A nanobody against a DUF2004 domain-containing protein

The surface we are looking at belongs to a DUF2004 domain-containing protein from Alphaproteobacteria. It runs from a patch of hydrophobic and aromatic side chains, past the end of the chain, to strands and a loop rich in acidic residues. The binder covering it is a 117-residue nanobody. Every structure and outcome here comes from a computational model, so the effects are plausible predictions that nobody has verified by measurement.

Here is the target: MSIDERERDAREKIKALYGTPEGEFGPTLFVSHHKEELETDYWTDTYSTDAPTAEQILDSLVLVDTWSSEDDDNVDTYDFSLPNEATNYLLSARFEDGEVVEVSMES

And here is the starting nanobody: QVQLQESGGGLVQPGGSLRLSCAASGFPISSYDFRWYRQAPGEEREFVAFILGPDDLTNYADSVKGRFTISRDNGKNTLYLQMNSLKPEDTAVYFCVADRRGQPASWGQGTQVTVSS

Structure prediction before any mutation:
Amino acid sequence: MSIDERERDAREKIKALYGTPEGEFGPTLFVSHHKEELETDYWTDTYSTDAPTAEQILDSLVLVDTWSSEDDDNVDTYDFSLPNEATNYLLSARFEDGEVVEVSMES
Amino acid sequence: QVQLQESGGGLVQPGGSLRLSCAASGFPISSYDFRWYRQAPGEEREFVAFILGPDDLTNYADSVKGRFTISRDNGKNTLYLQMNSLKPEDTAVYFCVADRRGQPASWGQGTQVTVSS
């Protein structure tokens, strides 16, 4: 199924970018920002720990929207966020020619 | 549709300062995320800075951190990039970009910054 396959590829790319220069303003910032800003109760309620790893956080991302970056019928952008509507920020993965070419932090 | 117009570029000596403006029309800037990018001849566009959401979450590329400041004035519907301690490697065309979730990005036309003695 193409949407399930693209969702999987986007999740893998997001995790692969964490901690790299290319991911500095996407997955890396998304994790560090929310670790600083969200209350300890969110982490214990959602992850059963007050200090989840980056991998735990990124594995838990929820697909919240899909849309076209070119305002056409080609759905190429997949928006992820934290469980339980914890934040207005997103990680947005954009595809070109079947591959993720950009992951950005959006609001 | 958002329309963006950059201004404030020019020629400046190393160590100098410039403030770029990005005037927005057709919408209040408080509803959008904004980024500055720059592009030198023969190079790919490079991220410079962003300001996200109504909380004004800002971040900067390492190459400009501590020297550049992104800000916005909602009353003037204008985004700014204050550039201090300019270096020759800052020479580029600077673009402001407006983003809103679920919609294509809108780009300005660019303004040239040249840092040379």

We number each chain sequentially, without an antibody numbering scheme. At the outset, the binder's CDR2 and framework residue F47 cover the target's F25, L29, H33, Y89 and M105. CDR1 meets the target's final residues, M105 to S107, and CDR3 reaches toward its L90, S69 and D71. Mutations are always in the binder, and each variant is made from, and compared with, the best design so far, which we call the parent sequence.

We begin in CDR3 with R101Y, which is predicted to reduce affinity. The arginine hydrogen-bonds to the backbone of the target's N88 and S107 and rests against L90. Tyrosine keeps the L90 contact, but now lies against D65 and D79 and hydrogen-bonds to D65. That appears to be poor compensation for the backbone bonds, which arginine's long reach and multiple donors suit well. We keep R101.

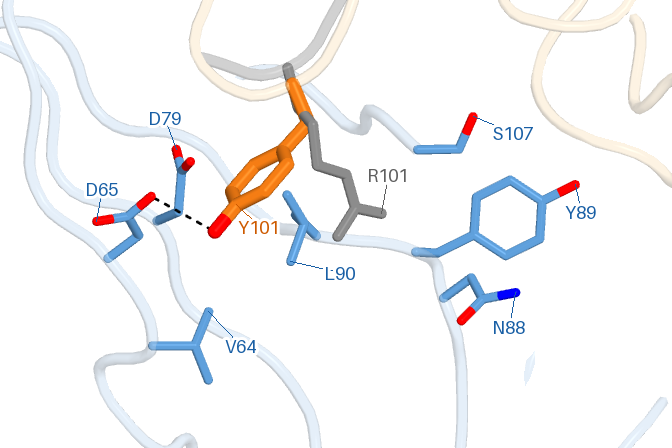
R101Y near the target's D65, D79, N88, L90 and S107, with the old side chain gray, the new one orange and target residues blue. Throughout, dashed lines are the polar contacts of just the one model drawn; a bond that most other predictions lack is treated as absent in the text.

Next we evaluate L52E in CDR2, and this binder is expected to bind far more weakly than the parent sequence. Leucine sits against the target's Y89 and M105. With glutamate, the model cannot place the binder reliably, so we have no new contacts to read. A likely reason is the cost of stripping water from a charge among these largely nonpolar neighbours.

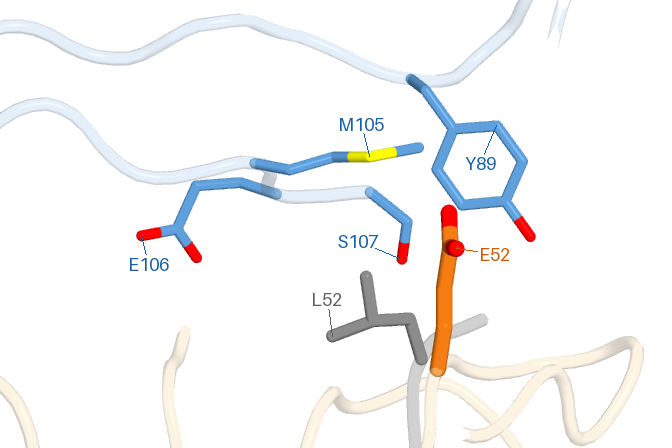
L52E laid onto the earlier design's pose, with the target's Y89, M105, E106 and S107.

G102N, in CDR3, is a probable wash. Glycine only grazes the target's W67, whereas asparagine lies against that ring and hydrogen-bonds to D65. Elsewhere, the binder's R35 loses its salt bridge to the target's E106, while the binder's D33 escapes a close approach to that same negative charge. Gains and losses may cancel, and the parent sequence stands.

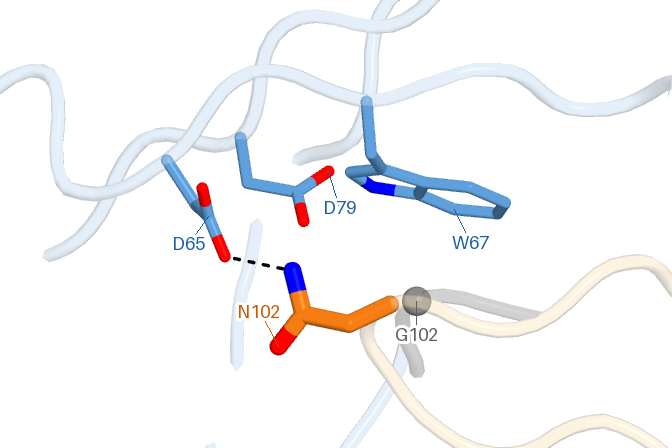
G102N with the target's D65, W67 and D79.

In CDR1, R35K is modelled as an affinity-neutral change. Arginine forms the salt bridge with the target's E106 and a hydrogen bond to the backbone of M105, while lysine only brushes E106. The contacts alone would suggest a loss, so perhaps these exchange with water at little cost. With no gain, we leave R35 in place.

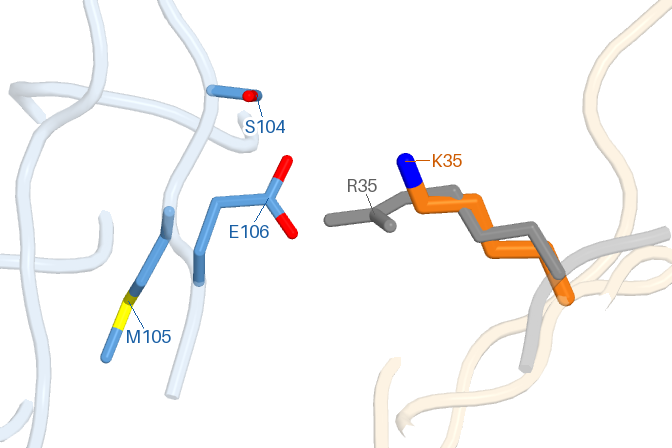
R35K with the target's S104, M105 and E106.

With G53T in CDR2, the binder is predicted to bind more weakly than the parent sequence. Either residue hydrogen-bonds through its backbone to the target's S107. But the binder's R35 and D33 no longer engage E106, and its F50 loses touch with the target's F25. Changes that widespread suggest that a branched side chain nudges the binder out of position, where glycine lets it sit close.

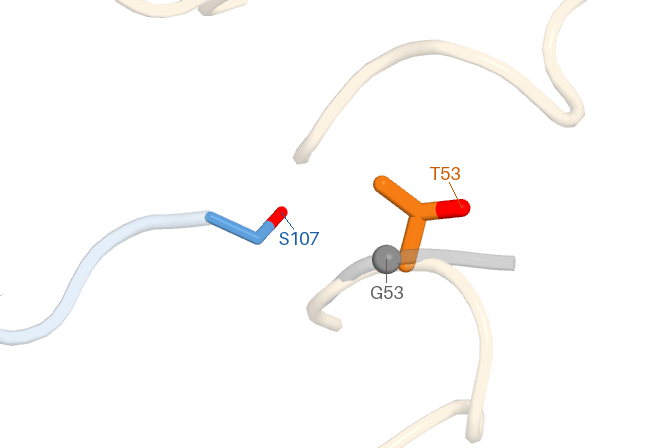
G53T beside the target's S107.

P104R, back in CDR3, probably makes little difference. Proline rests against S69 and D71 in the target's acidic loop, and arginine trades those contacts for a salt bridge with E70. The bridge from the binder's R35 to the target's E106 also disappears. The new charge suits this loop, but seems only to repay what is lost, so proline stays.

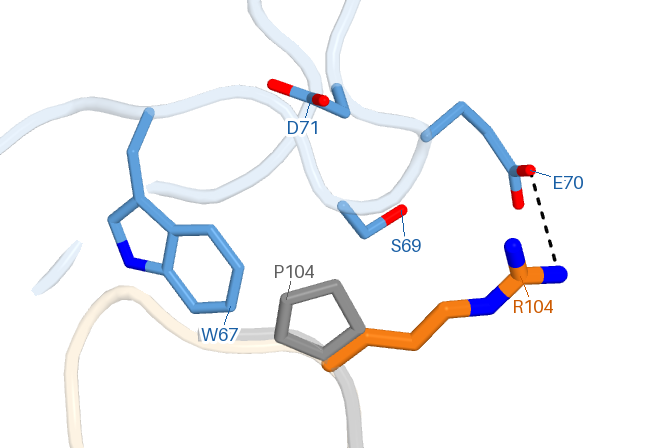
P104R with the target's W67, S69, E70 and D71.

L57Q, in CDR2, brings a large predicted drop in affinity. Leucine nestles against the target's H33 and Y89, and with glutamine no dependable binding arrangement emerges. The two side chains are not very different in size, which points to the polar amide as a poor substitute for hydrocarbon against these rings.

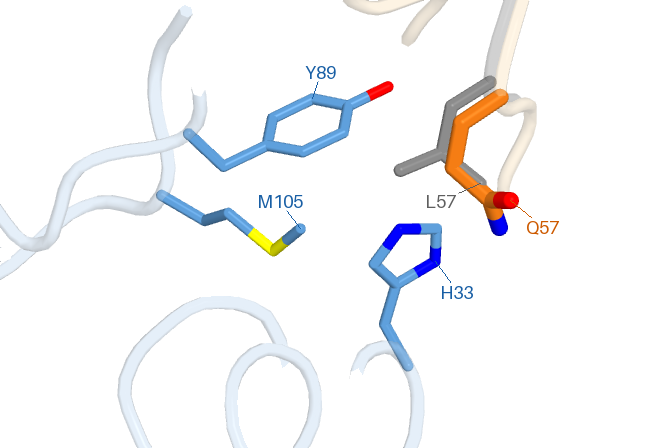
L57Q with the target's H33, Y89 and M105.

Now we evaluate a CDR2 pair, D55Y+N59F, for which computed binding is weaker than that of the parent sequence. D55 skims the target's Y89, and tyrosine there finds no stable partner. Phenylalanine at 59 meets the target's F25 and L29, just as asparagine does. The binder's D33 moves clear of the target's E106, yet the added rings reach nothing new. We cannot say which mutation is responsible, and both are dropped.

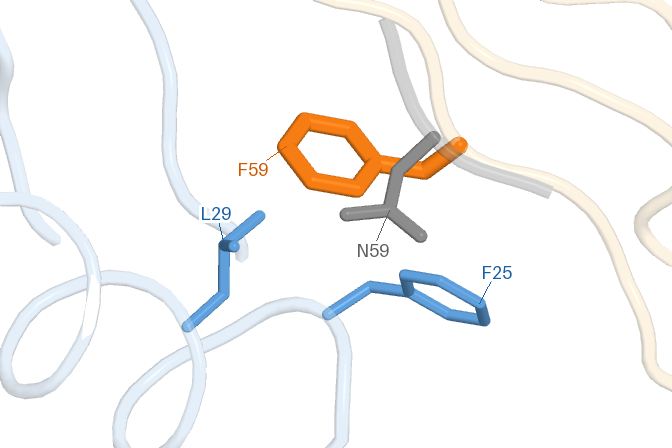
N59F with the target's F25 and L29.

L57R is a probable impairment, and a large one. Leucine's contacts with the target's H33 and Y89 give way to a complex the model cannot settle on. A positive charge might seem attractive against so acidic a target, but this particular spot apparently needs a nonpolar surface.

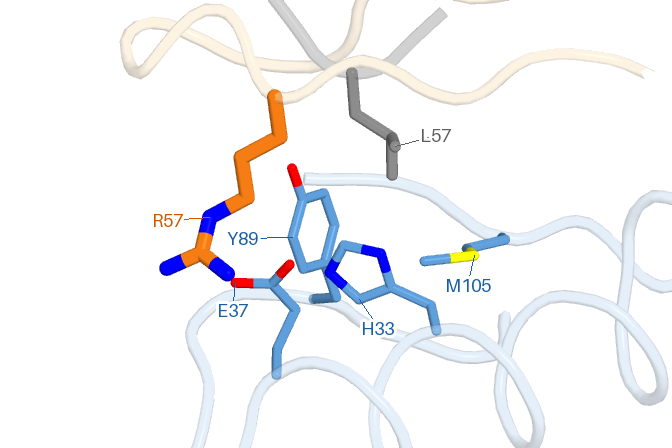
L57R with the target's H33, E37, Y89 and M105.

F50L, also in CDR2, is predicted to enhance affinity. Phenylalanine and leucine both lie against the target's F25 and L29, so the contacts do not explain the gain. Possibly the smaller, more flexible side chain fits the space more comfortably while remaining hydrophobic. We carry F50L forward into the parent sequence.

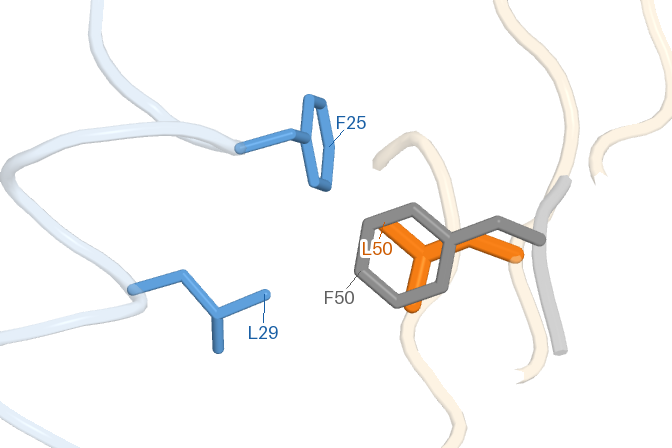
F50L with the target's F25 and L29.

We then evaluate D33S+D99E, in CDR1 and CDR3, and expect weaker binding than with the parent sequence. D33 lies against the target's S107 and hydrogen-bonds to both its side chain and its backbone. Serine escapes the repulsion from the target's E106 but keeps only the side-chain bond. Glutamate at 99 remains near E106, like charge against like, as aspartate does. The binder's R101 gains a backbone-to-backbone bond with S107, apparently not enough. This pair alone cannot tell us which mutation costs more.

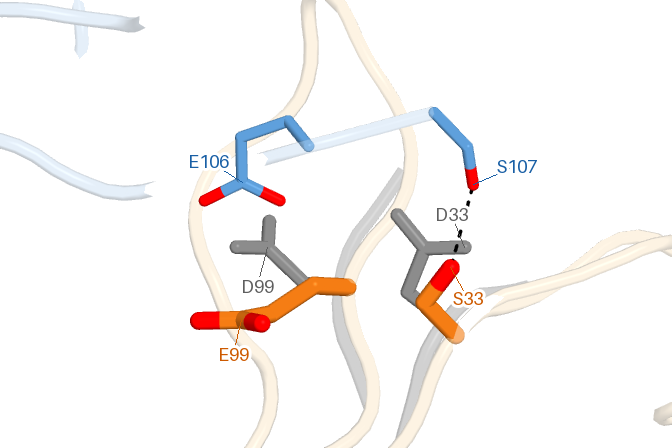
D33S+D99E with the target's E106 and S107.

G102H is a probable improvement. Where glycine scarcely reaches the target's W67, histidine lies against it and hydrogen-bonds to D65. Asparagine finds the same partners without a net gain, though in an earlier parent sequence and with a salt bridge lost elsewhere. Histidine's ring may suit the tryptophan better, and it comes with no such loss. G102H joins F50L in the parent sequence.

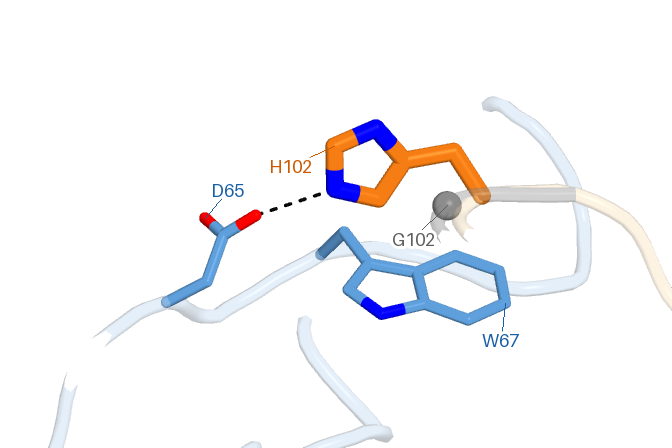
G102H with the target's D65 and W67.

L57F comes out as affinity-neutral in the model. Phenylalanine keeps leucine's contact with the target's H33, gives up Y89 and reaches L29 and M105. Meanwhile the binder's L50 loses the target's L29, and its N59 loses F25. The larger ring seems to redistribute the packing without improving it. We keep leucine, but notice that a second hydrophobic residue is tolerated where glutamine and arginine are not.

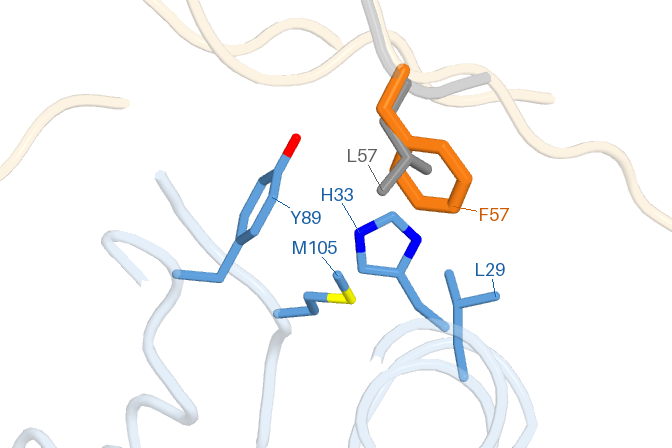
L57F with the target's L29, H33, Y89 and M105.

With P54K+Q103R, in CDR2 and CDR3, predicted binding is weaker than for the parent sequence. Neither proline nor lysine at 54 makes a lasting contact with the target, and glutamine and arginine at 103 both just graze its W67. The contacts leave this loss unexplained. Removing a proline may loosen CDR2, but the mutations are not tested apart. Neither added charge finds an acidic partner, and we keep neither.

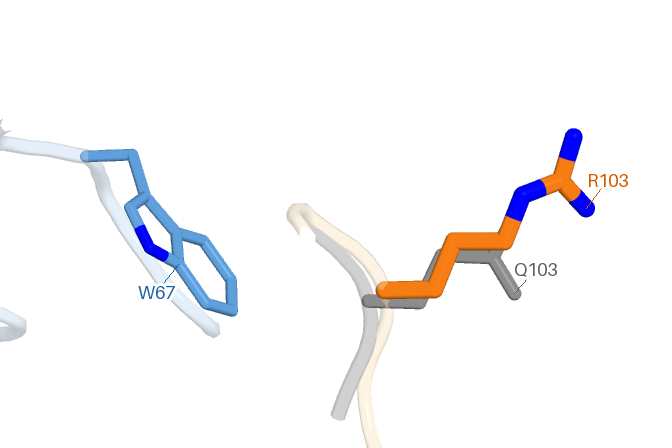
Q103R beside the target's W67.

L57E is another probable impairment, again large. Leucine's fit against the target's H33 and Y89 is replaced by no trustworthy placement of the binder at all. We have now seen neutral polar, positive and negative side chains fare alike here, which suggests that the common cost is the loss of hydrophobic packing.

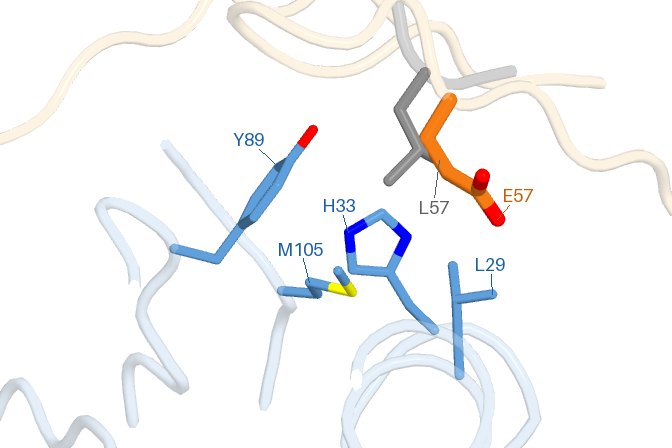
L57E with the target's L29, H33, Y89 and M105.

D33S on its own is predicted to reduce affinity greatly. Serine again keeps a hydrogen bond to the target's S107, but loses aspartate's close fit and its bond to that residue's backbone. This time the binder's R101 also lets go of the S107 backbone. So D33 appears to help organize the grip on the target's chain end. It may well account for the earlier loss with D33S+D99E, although the parent sequence has changed since then.

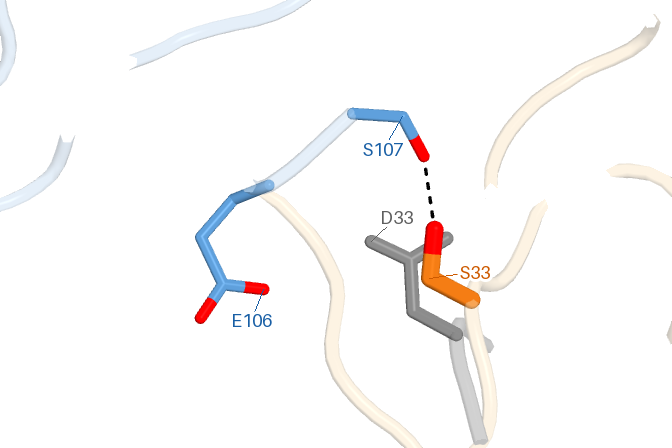
D33S with the target's E106 and S107.

We evaluate D55E+D99R, in CDR2 and CDR3, and this binder is predicted to bind more strongly than the parent sequence. D55 has no stable contact in the current parent, whereas the longer glutamate hydrogen-bonds to the target's Y89. At 99, an aspartate facing the like charge of the target's E106 becomes an arginine that forms salt bridges with E102 and E106 and hydrogen-bonds to S104. The binder's P104 also gains contact with the target's E70 and D71. Turning repulsion into attraction is an appealing explanation, but neither mutation is tested alone, so the credit belongs to the pair. We keep both.

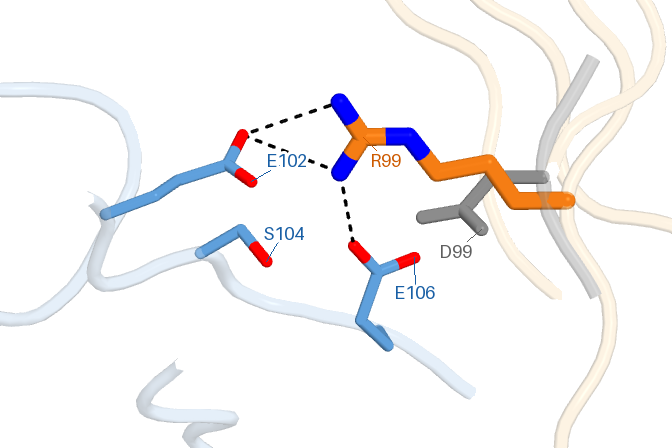
D99R with the target's E102, S104 and E106.

That gives us the best design overall, F50L+D55E+D99R+G102H. It is predicted to bind far better than the starting nanobody, and its interface is modelled with confidence.

Here is its sequence: QVQLQESGGGLVQPGGSLRLSCAASGFPISSYDFRWYRQAPGEEREFVALILGPEDLTNYADSVKGRFTISRDNGKNTLYLQMNSLKPEDTAVYFCVARRRHQPASWGQGTQVTVSS

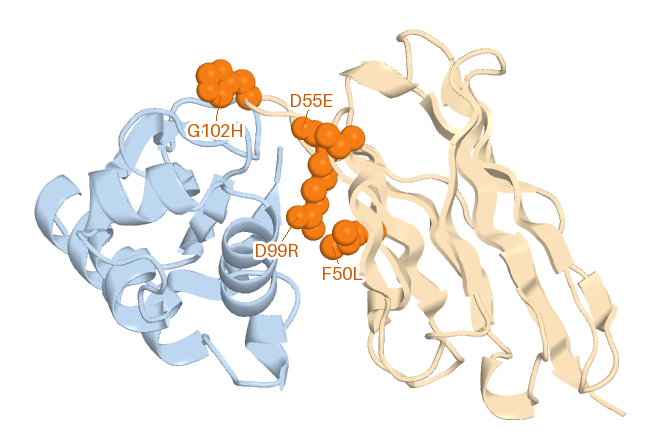
The whole final complex, with the target pale blue, the binder pale orange and the side chains that differ from the start as orange spheres.

So what does this target want from a binder? The predictions favor a hydrophobic CDR2 face: leucine at 52 against the target's Y89 and M105, leucine or phenylalanine at 57 against its H33, and leucine over phenylalanine at 50 beside its L29. They also favor a close hydrogen-bonded grip on the target's S107, supplied by the binder's D33, G53 and R101.

Around that core, the predictions favor side chains that reach a specific partner. Histidine at 102 meets the target's W67 and D65. Arginine at 99, facing the target's E102 and E106, is favored together with glutamate at 55, which reaches its Y89. Positions 35 and 104 appear more forgiving.

What the predictions discourage is glutamate at 52, polar or charged residues at 57, added bulk at 53, and giving up the backbone bonds made by D33 and R101. Nor do they reward positive charge simply because the target is acidic: it appears in a favored design where it meets the target's carboxylates and leaves the hydrophobic face and the grip on the chain end intact.